Designing an antibody Fv against a YkoF domain protein

The target was the thiamin/hydroxymethyl pyrimidine-binding YkoF putative domain-containing protein of Koleobacter methoxysyntrophicus.

Target sequence: MSCQLAFYPLETKNINDAVNQVLSIIDTAPVQSETTPLNTLIFGELENIVKLLEKIASVMDKRGIKFAMQVSLSNHCGCKG

Starting Fv, numbered sequentially along each chain: VH: QVQLVQSGAEVKKPGSSVKVSCKASGGTFDDDTISWVRQAPGQGLEWMGSIDEDFDAVNYAQKFQGRVTITADESTSTAYMELSSLRSEDTAVYYCARGDDIPQDHWGQGTLVTVSS VL: DIQMTQSPSSVSASVGDRVTITCRASQGARLILNWYQQKPGKAPKLLIYANDPGNSGVPSRFSGSGSGTDFTLTISSLQPEDFATYYCQQSKWPRTFGQGTKVEIK

Predicted complex (target, then binder):
Amino acid sequence: MSCQLAFYPLETKNINDAVNQVLSIIDTAPVQSETTPLNTLIFGELENIVKLLEKIASVMDKRGIKFAMQVSLSNHCGCKG
Amino acid sequence: QVQLVQSGAEVKKPGSSVKVSCKASGGTFDDDTISWVRQAPGQGLEWMGSIDEDFDAVNYAQKFQGRVTITADESTSTAYMELSSLRSEDTAVYYCARGDDIPQDHWGQGTLVTVSS
Amino acid sequence: DIQMTQSPSSVSASVGDRVTITCRASQGARLILNWYQQKPGKAPKLLIYANDPGNSGVPSRFSGSGSGTDFTLTISSLQPEDFATYYCQQSKWPRTFGQGTKVEIK
């Protein structure tokens, strides 16, 4: 499975801190990832991707960080060799 | 607030094993990675490994691969670190620490394990 | 594995001095770098989280900076309670600490 995640901190002046927290959460999961400043590609088993998305939302909500998140899922690898 | 309470100090002989527990009170491990970090007397911090119950994922430092086993029991909110084939250089304070992001912001009180020949 | 090299290993300084501690990573990437303070007989304490300084409750005299492979902790005006050992940590897998910097007050 492949996943495109775009994470948008809202109502915060320290966007880099919020993005770094999300990247840290992604690093805890058994997935492969490639990160740009506003966009992360995630590759792995669907179960792990879904758990990861839930964890990102839950942790950032508990920290009181407002956010929006766009997620695209594909069962097509989309990778080049 | 979550507090991490570790099992008491232990004295072990070389070649034996030790299992240290780390119990969360006032919370759970569900959203957290639990890490084990040790510190030999007069030395720096050394990361041993981490467990994330959400993913059933365990990462070990290569130095400890094959000797360390990190587990967790979600029903009791307790994590365990077992280190086998103990040597005198394994004498250290063993810490558990919690964090689901970059920082480990909650630490147990430490467990002194003394390995004496 | 990413090795973290801290310098200096120790520093003796007077109250009010500016103290600078550096960490260098063996590889550059989007590293997330933290700083911990440890006093004798105590567990480490999180001081600086990520490249962005200022977790709540940390005195303003502590600041973290850096990017790529080079990172710095600065104590702008050393206080008696800042006598401790400081560790950097990078949080990619496997996680690694610097070897520590002991700050001694003259």

All structures and binding outcomes here were predicted by computer, and none was measured.

The first step, L:I32E in CDR-L1, ranked worse than the start. (H: and L: mark the binder's heavy and light chains; residues without a prefix are the target's.) Neither design could be placed reliably on the target, so contacts offered no explanation.

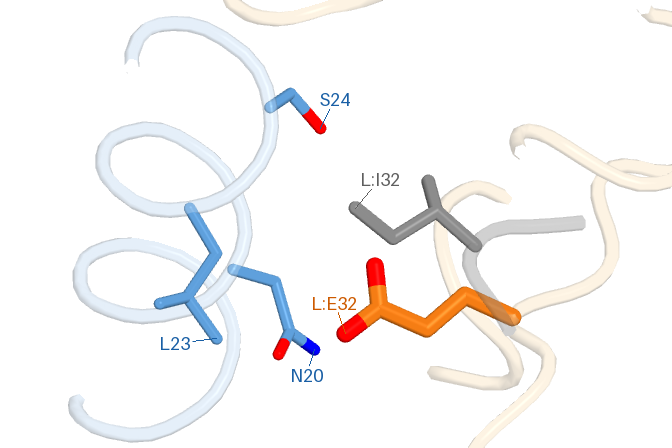
L:I32E near target N20, L23 and S24, with the old side chain in gray, the new one in orange and target residues in blue. The close-ups each come from a single predicted structure, whose polar contacts are dashed; a bond that most other predictions lack is treated as absent in the text.

Next came H:D30K/H:D31F/H:D54L, and predicted affinity was higher. The Fv now had a credible pose. In CDR-H1, H:F31 lay against E54, K55, S58 and V59 on a target helix, with a backbone hydrogen bond to K55. In CDR-H2, H:L54 rested on K51 and K55 and made a backbone hydrogen bond to K51. H:K30 found no lasting partner. Lysine has a long hydrocarbon stem, which may explain why nonpolar side chains fitted here, but the three replacements shared the credit. All were carried forward.

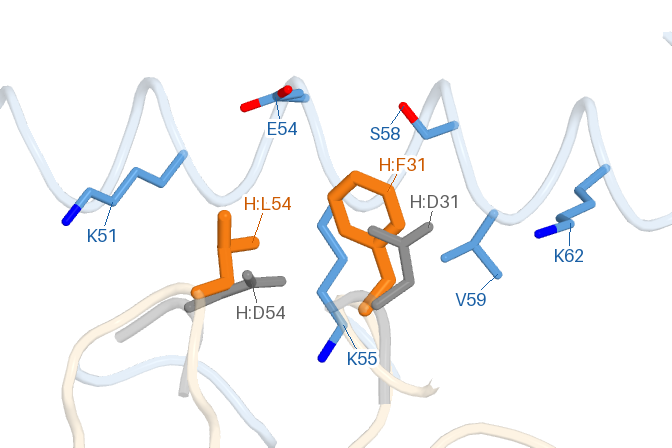
H:D31F and H:D54L with target K51, E54, K55, S58, V59 and K62.

With H:F55I/H:D101A/L:Y49R, computed binding went down. In CDR-H2, H:F55 had spanned the loop residues A29 and P30 and the helical N48, K51 and L52; isoleucine met T28, A29, K51 and K55 instead. Alanine at H:101, in CDR-H3, gave up a salt bridge to K55, and arginine at the framework position L:49 traded a hydrogen bond to S24 for a salt bridge to D17. Further salt bridges appeared elsewhere, but H:F31 and H:L54 lost some packing, which the new charge pairs apparently could not repay.

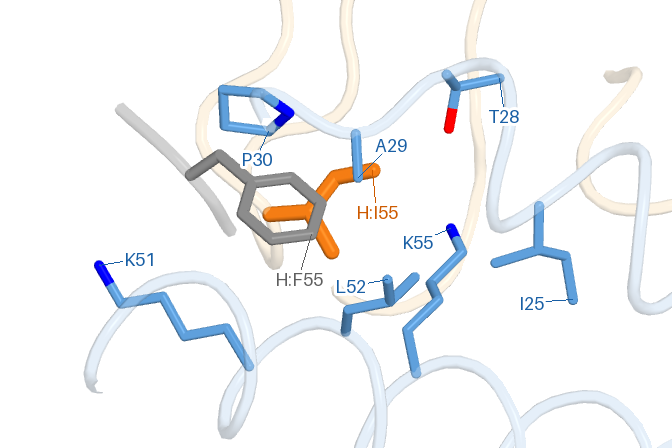
H:F55I among target T28, A29, P30, K51, L52 and K55.

H:F31L/L:R30S was predicted to be neutral against the best design so far. Leucine only grazed the helix that phenylalanine had covered, and in CDR-L1 serine lost the arginine's hydrogen bond to the S33 backbone. The contacts did not explain why these losses cost so little.

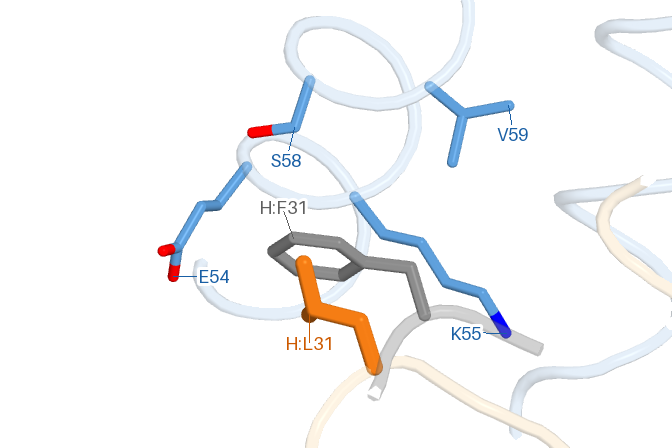
H:F31L beside target E54, K55, S58 and V59.

The fifth step, H:D52R/H:L54Y/L:R30G, ranked worse. In CDR-H2, H:D52 had paired with K55, whereas arginine lay over T28 and P30 and bonded to the A29 backbone. H:Y54 kept K51 and added a hydrogen bond to E54 but no longer packed on K55, and L:G30 lost the bond to S33. Loosening two holds on K55 may have contributed.

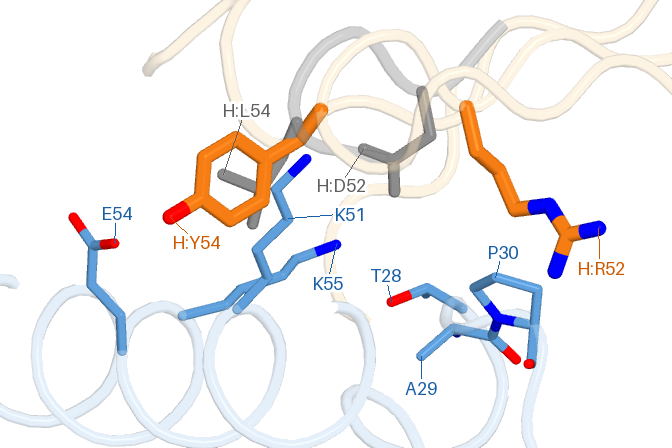
H:L54Y and H:D52R with target T28, A29, P30, K51, E54 and K55.

Predicted affinity was far lower for H:F31Y/H:F55V/L:Y49F, and the pose became unreliable. The step added a hydroxyl at H:31, removed the one at L:49, where tyrosine had bonded to S24, and put a small branched side chain where the H:F55 ring had reached from loop to helix. Any of these could have been responsible.

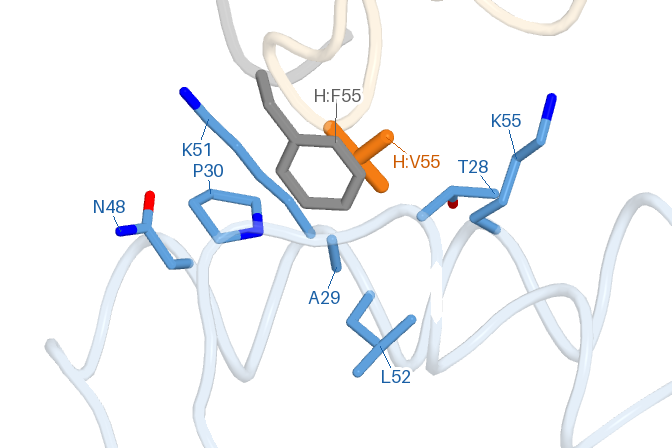
H:F55V with target A29, P30, N48, K51 and L52.

H:T28I/H:F55N/L:D52E was predicted to be strongly deleterious, again with no dependable pose. H:T28 had made no lasting contact, and L:D52, in CDR-L2, had sat near the like charge of D17, a charge that glutamate preserved. Asparagine at H:55 was probably a poor match for the nonpolar A29, P30 and L52.

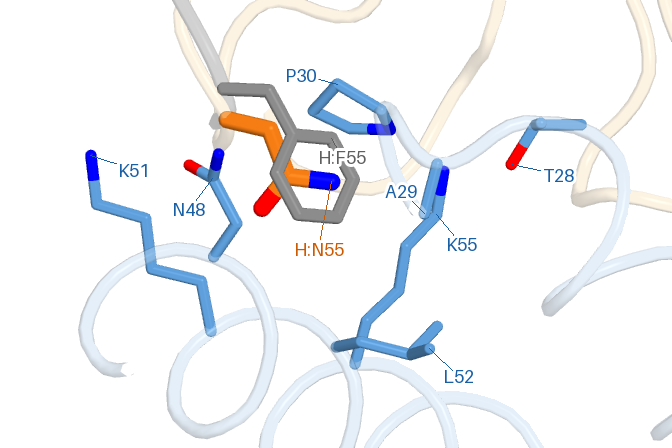
H:F55N with target A29, P30, N48, K51 and L52.

Computed binding also went down with H:F55I/L:Y49L, which could not be placed with confidence. Both rings were gone, one from the patch around P30 and one from S24. Every design without a ring at H:55 had now ranked worse, although each had also changed other positions.

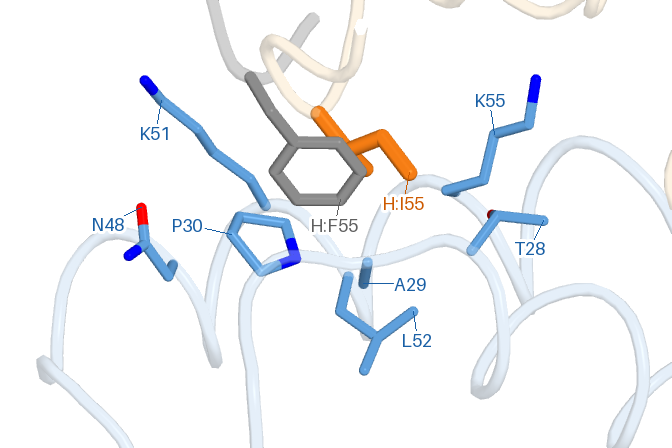
H:F55I with target A29, P30, N48, K51 and L52.

H:F31Q/H:L54R/L:Y49T left predicted affinity about the same. Glutamine merely brushed E54, threonine lost touch with the target, and arginine kept the backbone bond to K51 while bringing its charge close to K55. New packing by L:R30 on N20, and by L:I32 on D17 and Q21, may have compensated. The rings at H:31 and L:49 thus seemed dispensable in this setting, which pointed more toward H:55 in the earlier declines.

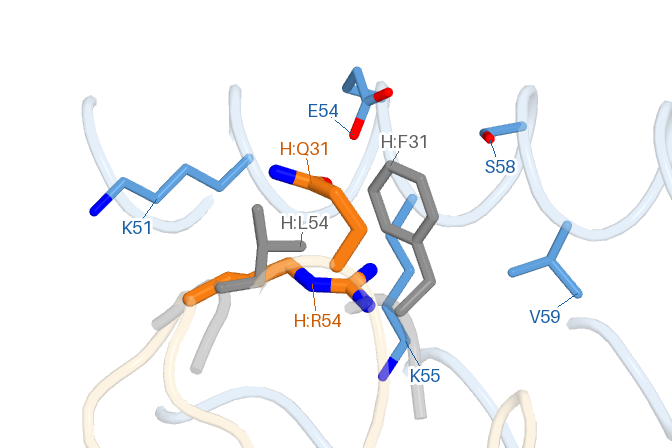
H:L54R and H:F31Q beside target K51, E54, K55, S58 and V59.

The tenth step, H:T33I/H:D101T, was predicted to be beneficial. In CDR-H1, isoleucine packed against T28, which threonine had only skimmed, and L:W93 gained a hydrogen bond to the T28 backbone. H:T101 gave up the salt bridge to K55 and lightly touched S24, V59 and R63. A closer fit around T28 was a plausible reason, though neither replacement was tried alone. Both joined the best design so far.

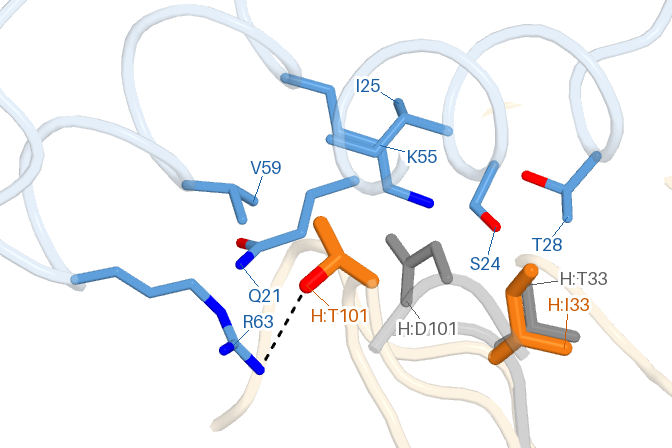
H:D101T and H:T33I with target S24, I25, T28, K55, V59 and R63.

Computed binding held level with H:T101Y/H:D105Q. Tyrosine reached V59 and K62 and made a backbone hydrogen bond to R63, while H:105, also in CDR-H3, stayed out of contact. H:F31 lost its backbone bond to K55 and the light chain's packing shifted, perhaps cancelling the gain.

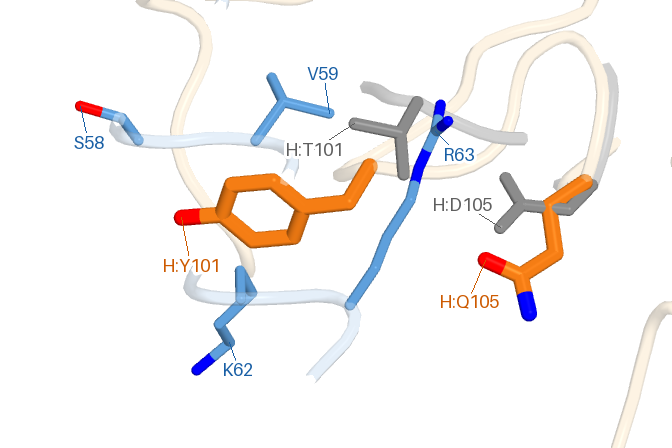
H:T101Y and H:D105Q with target S58, V59, K62 and R63, the old binder overlaid on the new pose.

H:A57T/L:I32L/L:D52R ranked better. In CDR-H2, threonine reached P30, where alanine had made no stable contact. Leucine settled on the helical N20, L23 and S24, a surface isoleucine had hardly touched. Arginine turned the like-charge encounter with D17 into a salt bridge, and H:F29 gained packing on V59 and K62. Better fit and charge matching could both have helped, and all three replacements were kept.

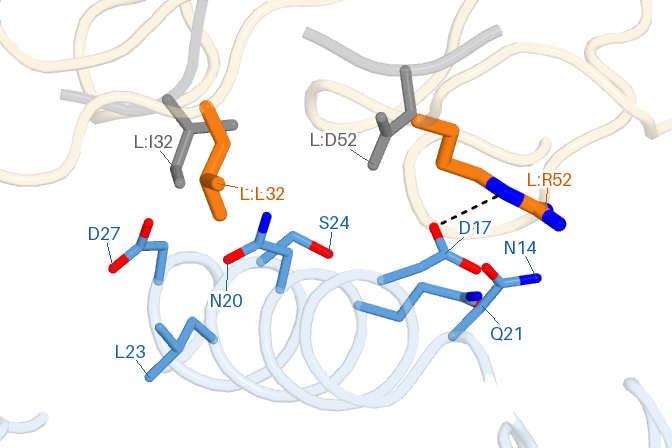
L:I32L and L:D52R with target D17, N20, L23, S24 and D27.

For H:T101W/L:L32Y/L:R52G, the predicted effect was neutral. Tryptophan packed on V59 and R63, replacing threonine's contact with I25 and its backbone bond to R63. Tyrosine covered the same residues as L:L32. Glycine lost the D17 salt bridge, although the neighboring L:P53 now packed there. Either that bridge mattered little or the new packing offset its loss.

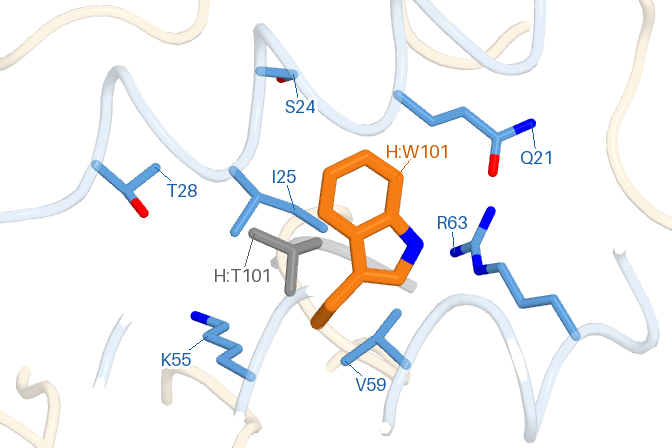
H:T101W with target S24, I25, V59 and R63.

The single replacement H:F55Y gave higher predicted affinity and was carried forward. Tyrosine kept A29, P30, N48 and K51 but let go of L52, and L:W93 lost a hydrogen bond to the D27 backbone. The gain belonged to this replacement, yet no new contact explained it. A ring with a polar tip may simply suit a site bordered by asparagine and lysine.

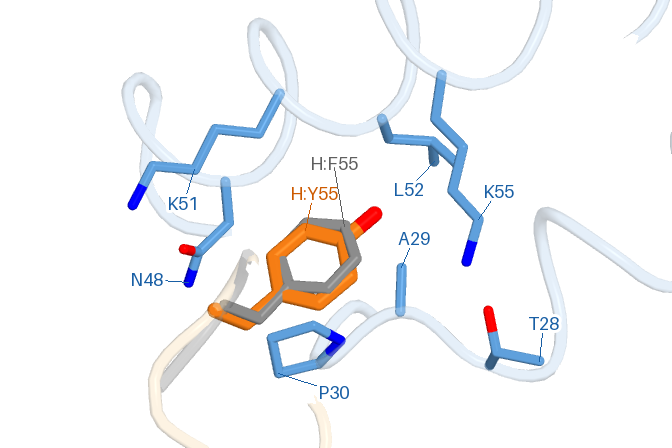
H:F55Y with target A29, P30, N48, K51 and L52.

Computed binding went down sharply with H:D32S/H:P103E/L:A29I. Neither H:32 nor L:29 held the target before or after. In CDR-H3, glutamate formed a salt bridge with R63, where proline had packed. Meanwhile H:F31 lost V59 and its backbone bond to K55, and H:I33 lost T28. Removing a rigid proline, or altering residues that support the loops, may have disturbed the fit.

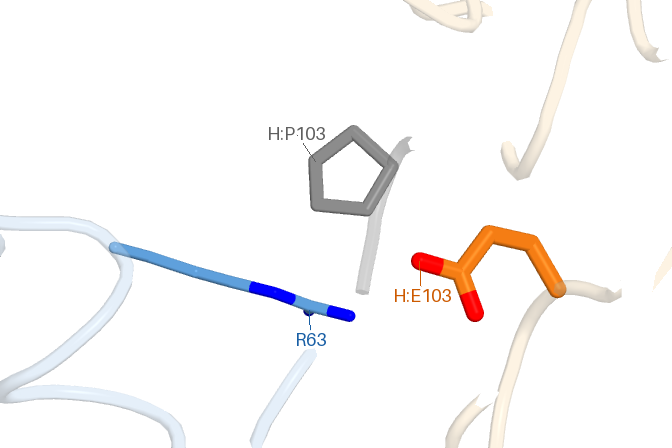
H:P103E beside target R63, the old binder overlaid on the new pose.

H:D52E ranked about the same as the best design so far. The aspartate by then only brushed T28 and K55, and the longer glutamate reached K55 to form a salt bridge. Exposed charge pairs often gain little over contact with water, which might explain the result.

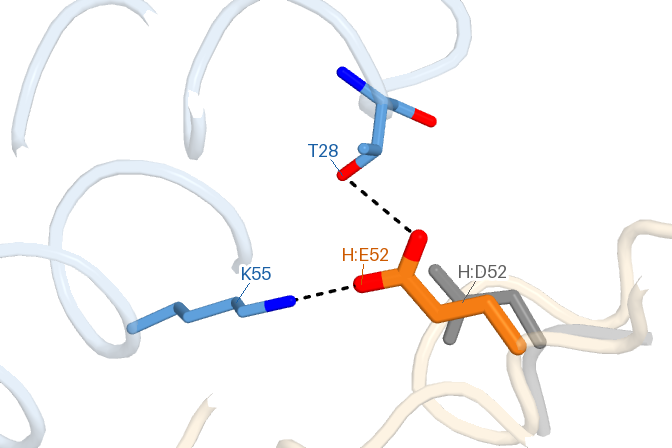
H:D52E with target T28 and K55.

The best design overall came from the fourteenth step and carried H:D30K/H:D31F/H:T33I/H:D54L/H:F55Y/H:A57T/H:D101T/L:I32L/L:D52R. It ranked far better than the start and had a confidently predicted interface.

Final Fv: VH: QVQLVQSGAEVKKPGSSVKVSCKASGGTFKFDIISWVRQAPGQGLEWMGSIDELYDTVNYAQKFQGRVTITADESTSTAYMELSSLRSEDTAVYYCARGDTIPQDHWGQGTLVTVSS VL: DIQMTQSPSSVSASVGDRVTITCRASQGARLLLNWYQQKPGKAPKLLIYANRPGNSGVPSRFSGSGSGTDFTLTISSLQPEDFATYYCQQSKWPRTFGQGTKVEIK

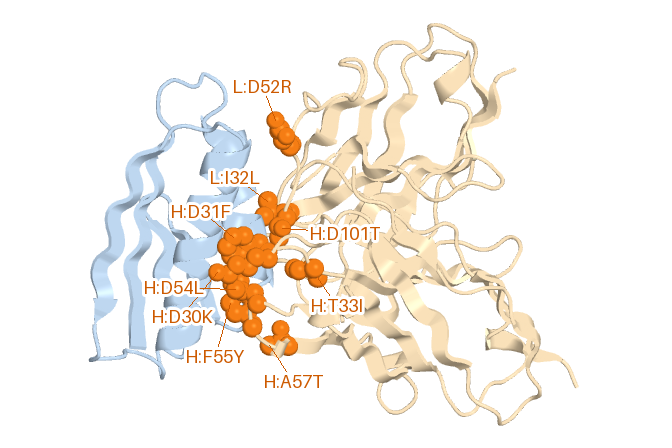
The final complex, with the target in pale blue, the binder in pale orange and side chains that differ from the start as orange spheres.

Taken together, the predictions favored an aromatic ring at H:55, preferably tyrosine, across A29, P30, N48 and K51, with H:I33 on T28 and H:T57 on P30. They favored nonpolar H:F31 and H:L54 along the helix from K51 to V59, though both positions tolerated alternatives in combination with other changes. H:T101 and H:P103 met R63, and larger rings at H:101 brought no net gain in the designs tried. On the light chain, leucine or tyrosine at L:32 covered N20, L23 and S24. The target's acidic residues were matched by basic ones: L:R52 at D17, L:R30 and L:K92 at D27, and H:K30 at E54.

The predictions argued against glutamate at L:32 and, less directly, against losing the ring at H:55, putting arginine at H:52, or changing H:P103 together with H:D32 and L:A29. An added salt bridge did not by itself raise predicted affinity, and designs that gained one while losing established packing ranked worse.